# Substitutions in a nanobody against a bacterial head-tail adaptor protein

A phenylalanine in a loop near the N terminus marked the binding site on the target, a bacterial head-tail adaptor protein. Prolines and leucines added further nonpolar surface, with charged residues alongside.

Target sequence: MKAKFEEFNDGIADVCNVNGEDRLERVKTGLRFGNENVGITRHYAAQAADTRVDRVIHILRQQDIKPHQVVVIEGEQYDIDKADHIKDTLPPITKLSLIKFEKHKERDFA

Starting nanobody sequence: QVQLQESGGGLVQAGGSLRLSCAASGNIASLYVMGWYRQAPGKEREFVAAILWSGETAYADSVKGRFTISRDNAKNTVYLQMNSLKPEDTAVYYCASGKNGYWGQGTQVTVSS

The two are predicted to dock like this:
């Protein structure tokens, strides 16, 4: 029997909350991720005509990740547009649709 | 080419513990994700736990807090510590890994009430 396992070899991401002083606080660190084809998010194309998803990644399933938390990858900050928690993959994953912040909108860390 | 061999299954009373092992051999350089799945008679195979080479873990809700997955990279072996076992944990437990979808032969765990 063969199953298709997801891979998590494309980098490391941190997940941050924005605190009451508009600064980032890391709540999950060192999460391995794999890149998704942005074309996989094409069903969002009609919805995302007014917003553009810059990248989609998957991480090992994290059900407590919510939209509007901030993901940091190699120093770049991303808003979480959507978090999809998928059970039928091996192992279960969370897909994160990410929108990169422009530099002037990036936050300092707490 | 990867071979996975499970061991450590058996019969145990409810509330007891077992430790399963999964030894990997062959071209193991590609084994970044390893996991445990289980299948009870007449049911579909279900996810139990997974571990990345980085040490990150995930668990099915039904086993969270009772089961612990760990790995020893020097031995290329993954363990599943199963505590507070319940009759509903009775199943064949399979070790699985790799993007090519390698599975072991399974080890029976039977929890008597």
């Amino acid at each position: 029997m063969k199953a298709k396992f997801e891979e998590f070899n494309d980098g490391i991401a941190d997940v941050c909350n924005v605190n009451g002083e508009d600064r980032l606080e890391r709540v999950k660190t060192g999460l391995r991720f794999g890149n998704e084809n942005v074309g996989i998010t094409r069903h969002y194309a009609a919805q995302a005509a007014d917003t553009r998803v810059d990248r989609v990644i998957h991480i090992l399933r994290q059900q407590d990740i919510k939209p509007h938390q901030v993901v940091v990858i190699e120093g770049e900050q991303y808003d979480i547009d959507k978090a999809d928690h998928i059970k039928d993959t091996l192992p279960p994953i969370t897909k994160l649709s990410l929108i990169k912040f422009e530099k002037h909108k990036e936050r300092d860390f707490a | 080419q990867v071979q996975l061999q499970e061991s450590g299954g058996g019969l145990v009373q409810a509330g007891g513990s077992l430790r399963l092992s999964c030894a990997a051999s062959g071209n193991i350089a590609s084994l970044y994700v390893m996991g445990w799945y289980r299948q009870a008679p007449g049911k579909e195979r279900e996810f139990v736990a997974a571990i990345l080479w980085s040490g990150e873990t995930a668990y099915a809700d039904s086993v969270k807090g009772r089961f612990t997955i760990s790995r020893d990279n020097a031995k290329n072996t993954v363990y599943l510590q199963m505590n507070s076992l319940k009759p509903e944990d009775t199943a064949v437990y399979y070790c699985a890994s790799g993007k090519n979808g390698y599975w072991g032969q399974g080890t029976q765990v039977t929890v008597s009430s």

All structures and effects described here came from computation, and none was checked by experiment. Numbering ran sequentially along each chain rather than following an antibody scheme.

Initially, binder Val33 and Leu52 met that phenylalanine, target Phe8, while binder Phe47 and Ala50 rested against target Pro91. CDR2 lay along target Leu31, Arg32 and Leu60, and CDR3 reached the N-terminal segment. Each variant carried substitutions in the binder and was compared with the reference, the best design up to that point.

## p.Gly98Pro

The predicted effect of p.Gly98Pro was strongly negative. Gly98, in CDR3, had only grazed target Ala3 and Phe5, and the variant had no reliable pose. Proline's ring may have been too bulky or too restrictive for this backbone.

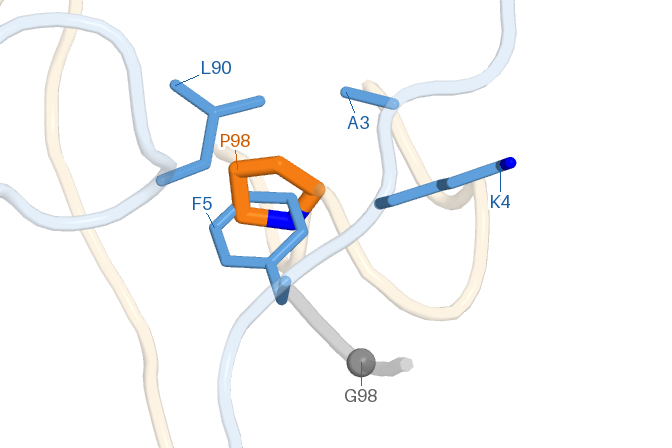
Close-up of p.Gly98Pro overlaid on the earlier pose near target Ala3 and Phe5, with the old side chain gray, the new one orange and target residues blue. Only one of the repeated predictions is pictured each time, with dashes for its possible hydrogen bonds; the description keeps to bonds found in a majority of the models.

## p.Leu52Glu + p.Thr57Glu + p.Lys99Val

Together, these substitutions had a large negative predicted effect, and no dependable pose emerged. Leu52 had contacted target Phe8, Arg32 and Leu60, Thr57 had brushed Leu60, and Lys99 had rested against Glu7. Placing charge on a largely nonpolar patch was a plausible cause, although no substitution was isolated.

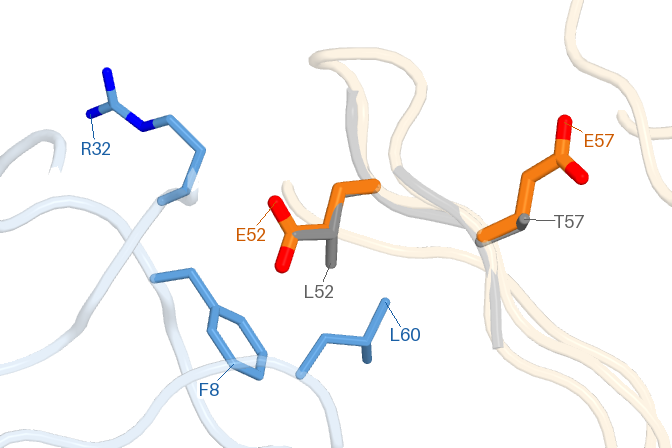
p.Leu52Glu + p.Thr57Glu overlaid on the earlier pose, with target Phe8, Arg32 and Leu60.

## p.Leu52Asp

On its own, p.Leu52Asp was strongly negative in the prediction, leaving the complex uncertain. Despite the nearby positive charge of target Arg32, a short carboxylate probably could not replace leucine's hydrophobic contact with Phe8 and Leu60.

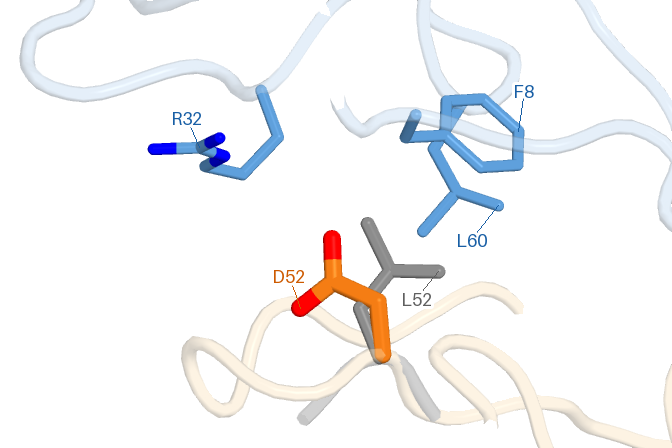
p.Leu52Asp overlaid on the earlier pose, with target Phe8, Arg32 and Leu60.

## p.Gly98Lys

For p.Gly98Lys, the predicted effect was sharply negative, with no reliable pose. Glycine's faint contacts with target Ala3 and Phe5 did not explain this. As both flexible lysine and rigid proline fared poorly, the position may have needed glycine's small size or backbone freedom.

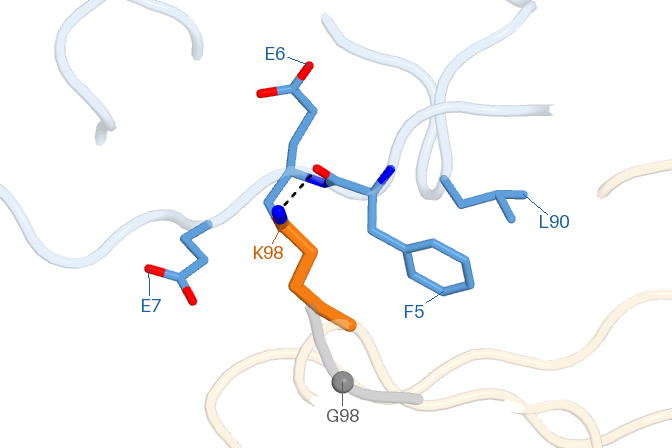
p.Gly98Lys with target Phe5, Glu6, Glu7 and Leu90.

## p.Val33Asp + p.Thr57Arg + p.Lys99Arg

This combination produced a large negative predicted effect and could not be placed with confidence. Val33, in CDR1, had sat against target Phe8 and Pro91, where burying an aspartate would probably be costly. Contributions from the arginines, at positions bordering target Leu60 and Glu7, could not be excluded.

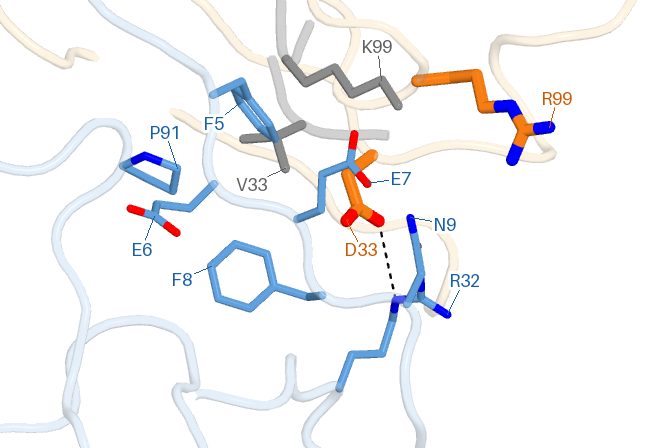
p.Val33Asp + p.Lys99Arg with target Glu7, Phe8 and Pro91.

## p.Lys99Arg

Alone, p.Lys99Arg was predicted to be essentially neutral, and the reference was kept. Arginine preserved the positive charge but met target Glu7 more lightly than lysine had. This pointed toward the other two substitutions in the preceding variant.

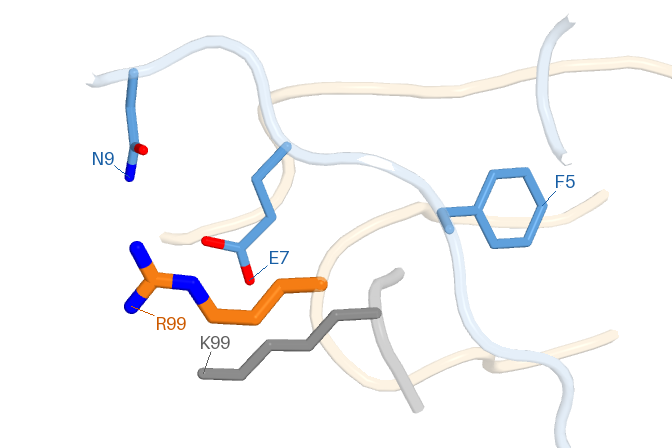
p.Lys99Arg with target Phe5, Glu7 and Asn9.

## p.Asn100Arg

The predicted effect of p.Asn100Arg was negative, though less severe than the earlier losses. Asn100, in CDR3, had only skimmed target Lys2 and Ala3, and the variant's pose was uncertain. Such slight contacts offered no clear explanation.

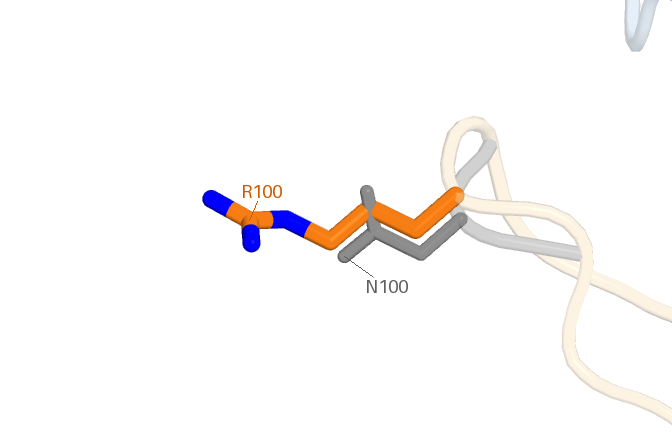
p.Asn100Arg, with no target residue close enough to be drawn.

## p.Trp53Pro

A strongly negative effect was predicted for p.Trp53Pro, which yielded no trustworthy pose. Tryptophan had lain against target Arg32. Proline removed that contact surface and may also have distorted CDR2 directly beside binder Leu52.

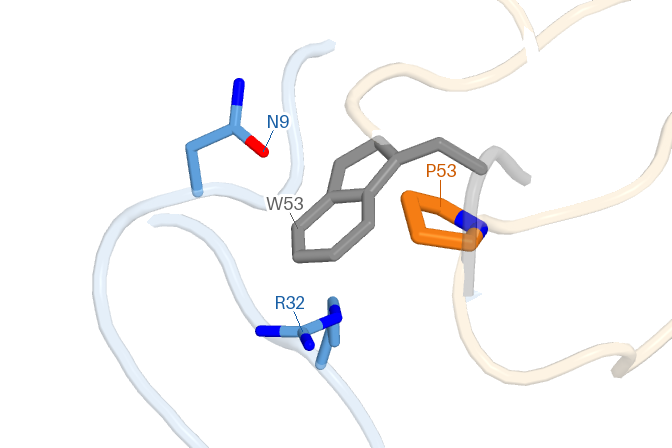
p.Trp53Pro with target Asn9 and Arg32.

## p.Trp53Tyr + p.Glu56Asp + p.Gly101Val

These three substitutions had a strongly negative predicted effect, and the pose became unreliable. Trp53 had contacted target Arg32, Glu56 had touched Leu31 and hydrogen-bonded to the Arg32 backbone, and Gly101 had shared a backbone hydrogen bond with Ala3. The shorter aspartate may have fallen short, or valine may have strained CDR3.

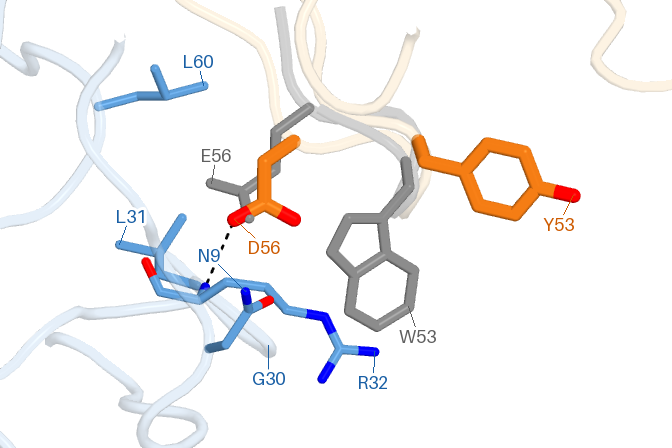
p.Trp53Tyr + p.Glu56Asp with target Asn9, Leu31, Arg32 and Leu60.

## p.Ala50Lys

With p.Ala50Lys, the prediction was heavily negative and gave no convincing complex. Alanine's methyl group had rested on target Pro91. A long, charged side chain probably could not fit this close, nonpolar contact.

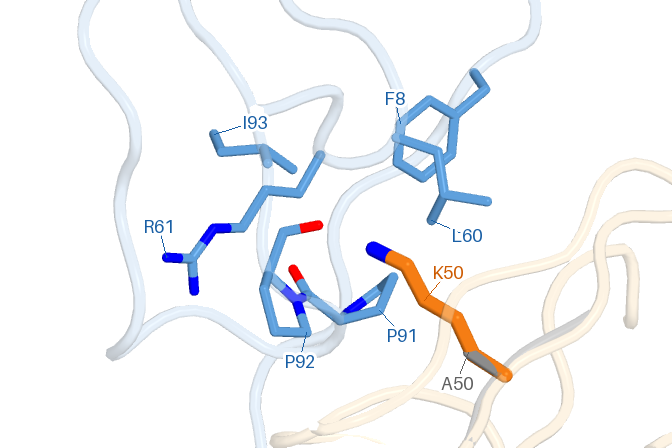
p.Ala50Lys overlaid on the earlier pose, with target Phe8, Leu60, Pro91 and Pro92.

## p.Ala58Asp

The predicted effect of p.Ala58Asp was positive, and this variant became the reference. Alanine had contacted only target Leu60. Aspartate kept that contact and also reached target Arg61, forming a salt bridge, while binder Tyr59 gained a backbone hydrogen bond to the same arginine. These additions apparently outweighed the lost contact between binder Val33 and target Phe8.

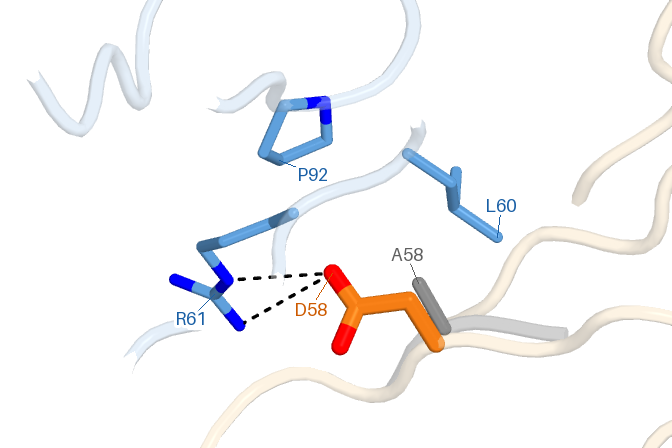
p.Ala58Asp with target Leu60, Arg61 and Pro92.

## p.Ser30Gly + p.Tyr32Asn + p.Trp53Arg

Added to p.Ala58Asp, this set had a positive predicted effect and was carried forward as the new reference. Ser30 had lacked a stable contact, whereas Gly30 hydrogen-bonded through its backbone to target Asn9. Tyr32 had merely grazed Asn9, but Asn32 bonded to it and to the backbone of target Phe8, and used its own backbone to bond to Glu7.

Binder Val33 regained Phe8 and added packing and a backbone hydrogen bond with Glu7, while binder Leu52 lost target Leu60. Neither Trp53 in the preceding reference nor Arg53 held a stable contact. The CDR1 hydrogen bonds were thus the likeliest source of the gain, although no single substitution could be credited.

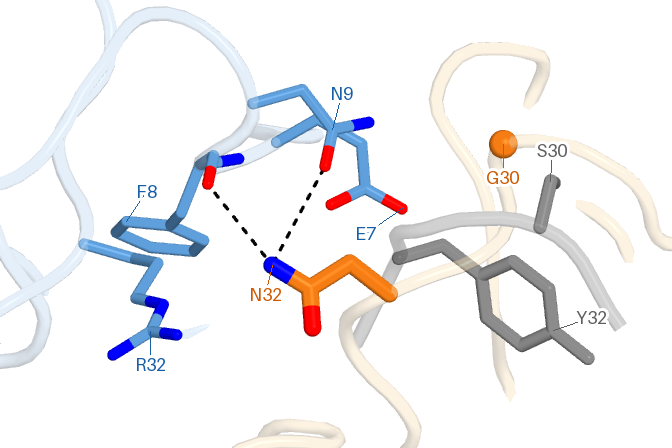
p.Ser30Gly + p.Tyr32Asn with target Glu7, Phe8, Asn9 and Arg32.

## p.Tyr59Glu

No appreciable effect was predicted for p.Tyr59Glu, and it was not retained. The hydrogen bond to target Arg61 persisted, consistent with its use of the binder backbone. Binder Asp61 gained a salt bridge to that arginine, but binder Lys64 brought a like charge close, possibly offsetting it.

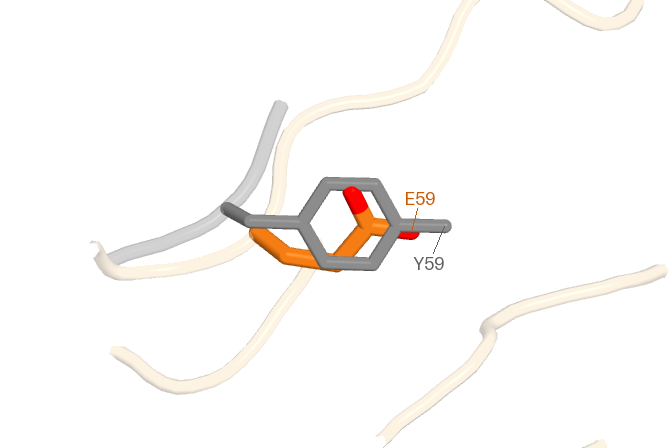
p.Tyr59Glu, with no target residue close enough to be drawn.

## p.Asn32Arg + p.Asp58Tyr + p.Gly101Phe

Combined, these substitutions were strongly negative in the prediction, and no reliable pose remained. They replaced the asparagine bonded to target Glu7, Phe8 and Asn9, removed the charge paired with Arg61, and added bulk where glycine had brushed Phe5. Any of these could have contributed.

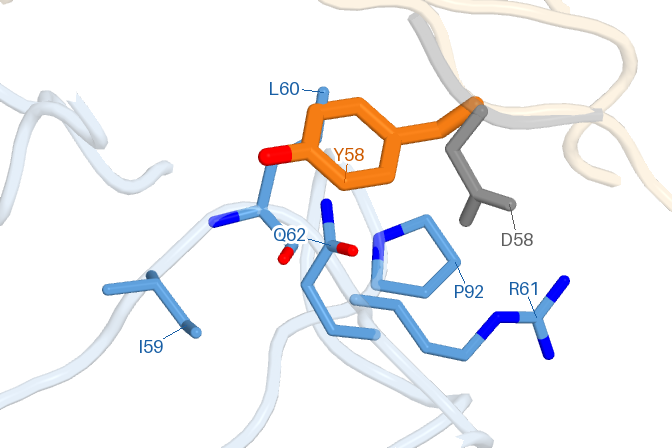
p.Asp58Tyr overlaid on the earlier pose, with target Leu60, Arg61 and Pro92.

## p.Asn32Asp

The predicted effect of p.Asn32Asp was large and negative. Aspartate kept the hydrogen bond to the target Phe8 backbone and gained a salt bridge with target Arg32, but lost the bonds to Glu7 and Asn9. Binder Val33 also lost Glu7 and Phe47 lost Pro91, although Leu52 recovered Leu60. Asparagine's neutral amide, which both donates and accepts hydrogen bonds, apparently suited this loop better than a similarly sized carboxylate.

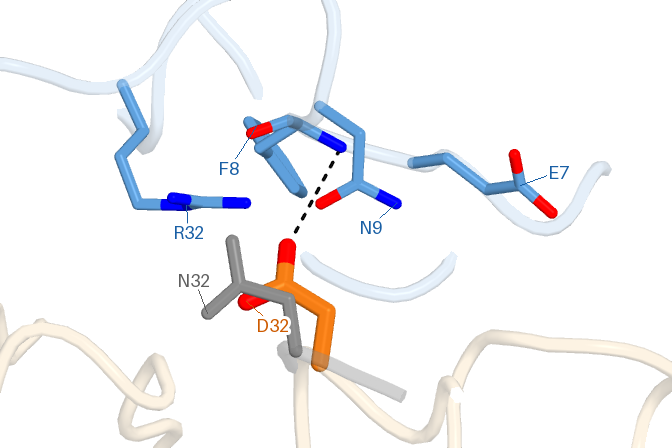
p.Asn32Asp with target Glu7, Phe8, Asn9 and Arg32.

## p.Ser54Asp

Introducing p.Ser54Asp made little predicted difference, so the reference stood. Serine's contact with target Arg32 became a salt bridge. The attraction may have been balanced by the cost of stripping water from the charged groups.

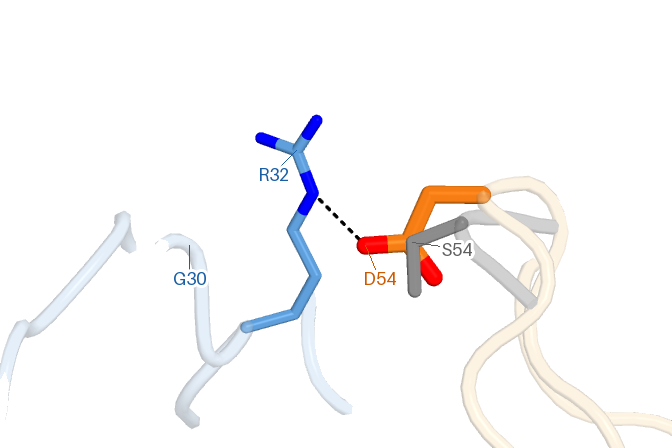
p.Ser54Asp with target Gly30 and Arg32.

## p.Ala50Asp + p.Ser54Gln + p.Ala96Tyr

A large negative effect was predicted for this trio, whose pose was uncertain. Ala50 had contacted target Pro91, Ser54 had met Arg32, and Ala96 had lightly touched Phe5. Charge at position 50 was a reasonable suspect given the lysine result, but the glutamine and bulky tyrosine were not tried separately.

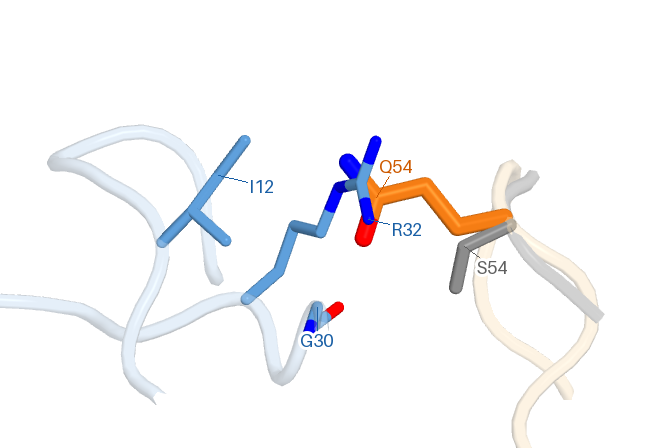
p.Ser54Gln overlaid on the earlier pose, with target Ile12, Gly30 and Arg32.

## p.Val33Arg + p.Gly98His + p.Lys99Phe

Jointly, these substitutions had a strongly negative predicted effect and gave no dependable complex. Val33 had fitted against target Glu7, Phe8 and Pro91, Gly98 had skimmed Phe5 and Glu7, and Lys99 had contacted Glu7. Crowding at positions 33 and 98 was plausible, though the individual effects were unresolved.

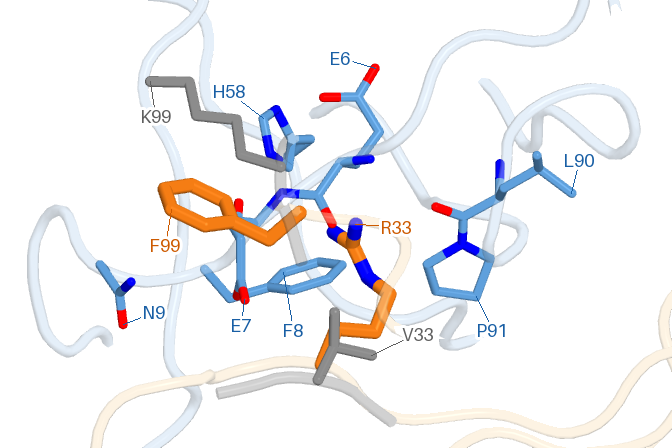
p.Val33Arg + p.Lys99Phe overlaid on the earlier pose, with target Glu7, Phe8 and Pro91.

## The resulting design and the preferences of the site

The best design carried p.Ser30Gly + p.Tyr32Asn + p.Trp53Arg + p.Ala58Asp. Its predicted improvement over the starting nanobody was large, and its interface was modelled with confidence.

Final sequence: QVQLQESGGGLVQAGGSLRLSCAASGNIAGLNVMGWYRQAPGKEREFVAAILRSGETDYADSVKGRFTISRDNAKNTVYLQMNSLKPEDTAVYYCASGKNGYWGQGTQVTVSS

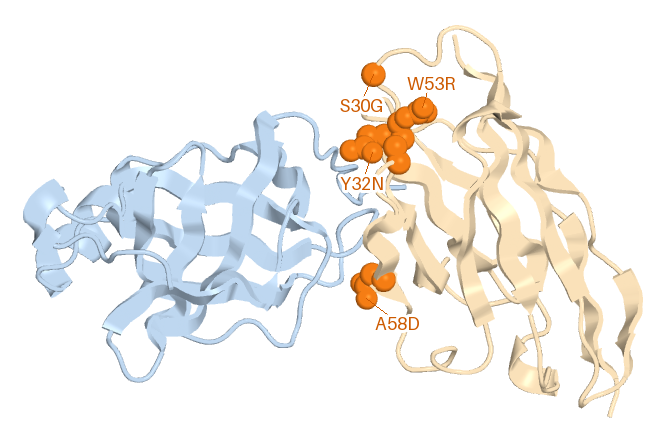
The whole final complex, with the target pale blue, the binder pale orange and side chains that differ from the start as orange spheres.

The predictions favored a nonpolar center with well-placed polar contacts around it. Binder Val33, Ala50 and Leu52 covered target Phe8 and Pro91 with small or aliphatic side chains, while the framework aromatics Tyr37, Phe47 and Trp103 covered target Phe5 and Leu90 to Pro92. Around this center, the preferred design had Gly30 and a neutral Asn32 hydrogen-bonding to the target's Glu7 to Asn9 loop, Glu56 reaching the target Arg32 backbone, and acidic Asp58 paired with target Arg61.

The predictions disfavored every variant that charged binder position 33, 50 or 52 or replaced Gly98, as well as proline at 53 and arginine at 100. Evidence at position 33 came only from combined substitutions. New salt bridges to target Arg32 brought no predicted benefit, and the one made at the expense of CDR1 hydrogen bonds accompanied a large loss.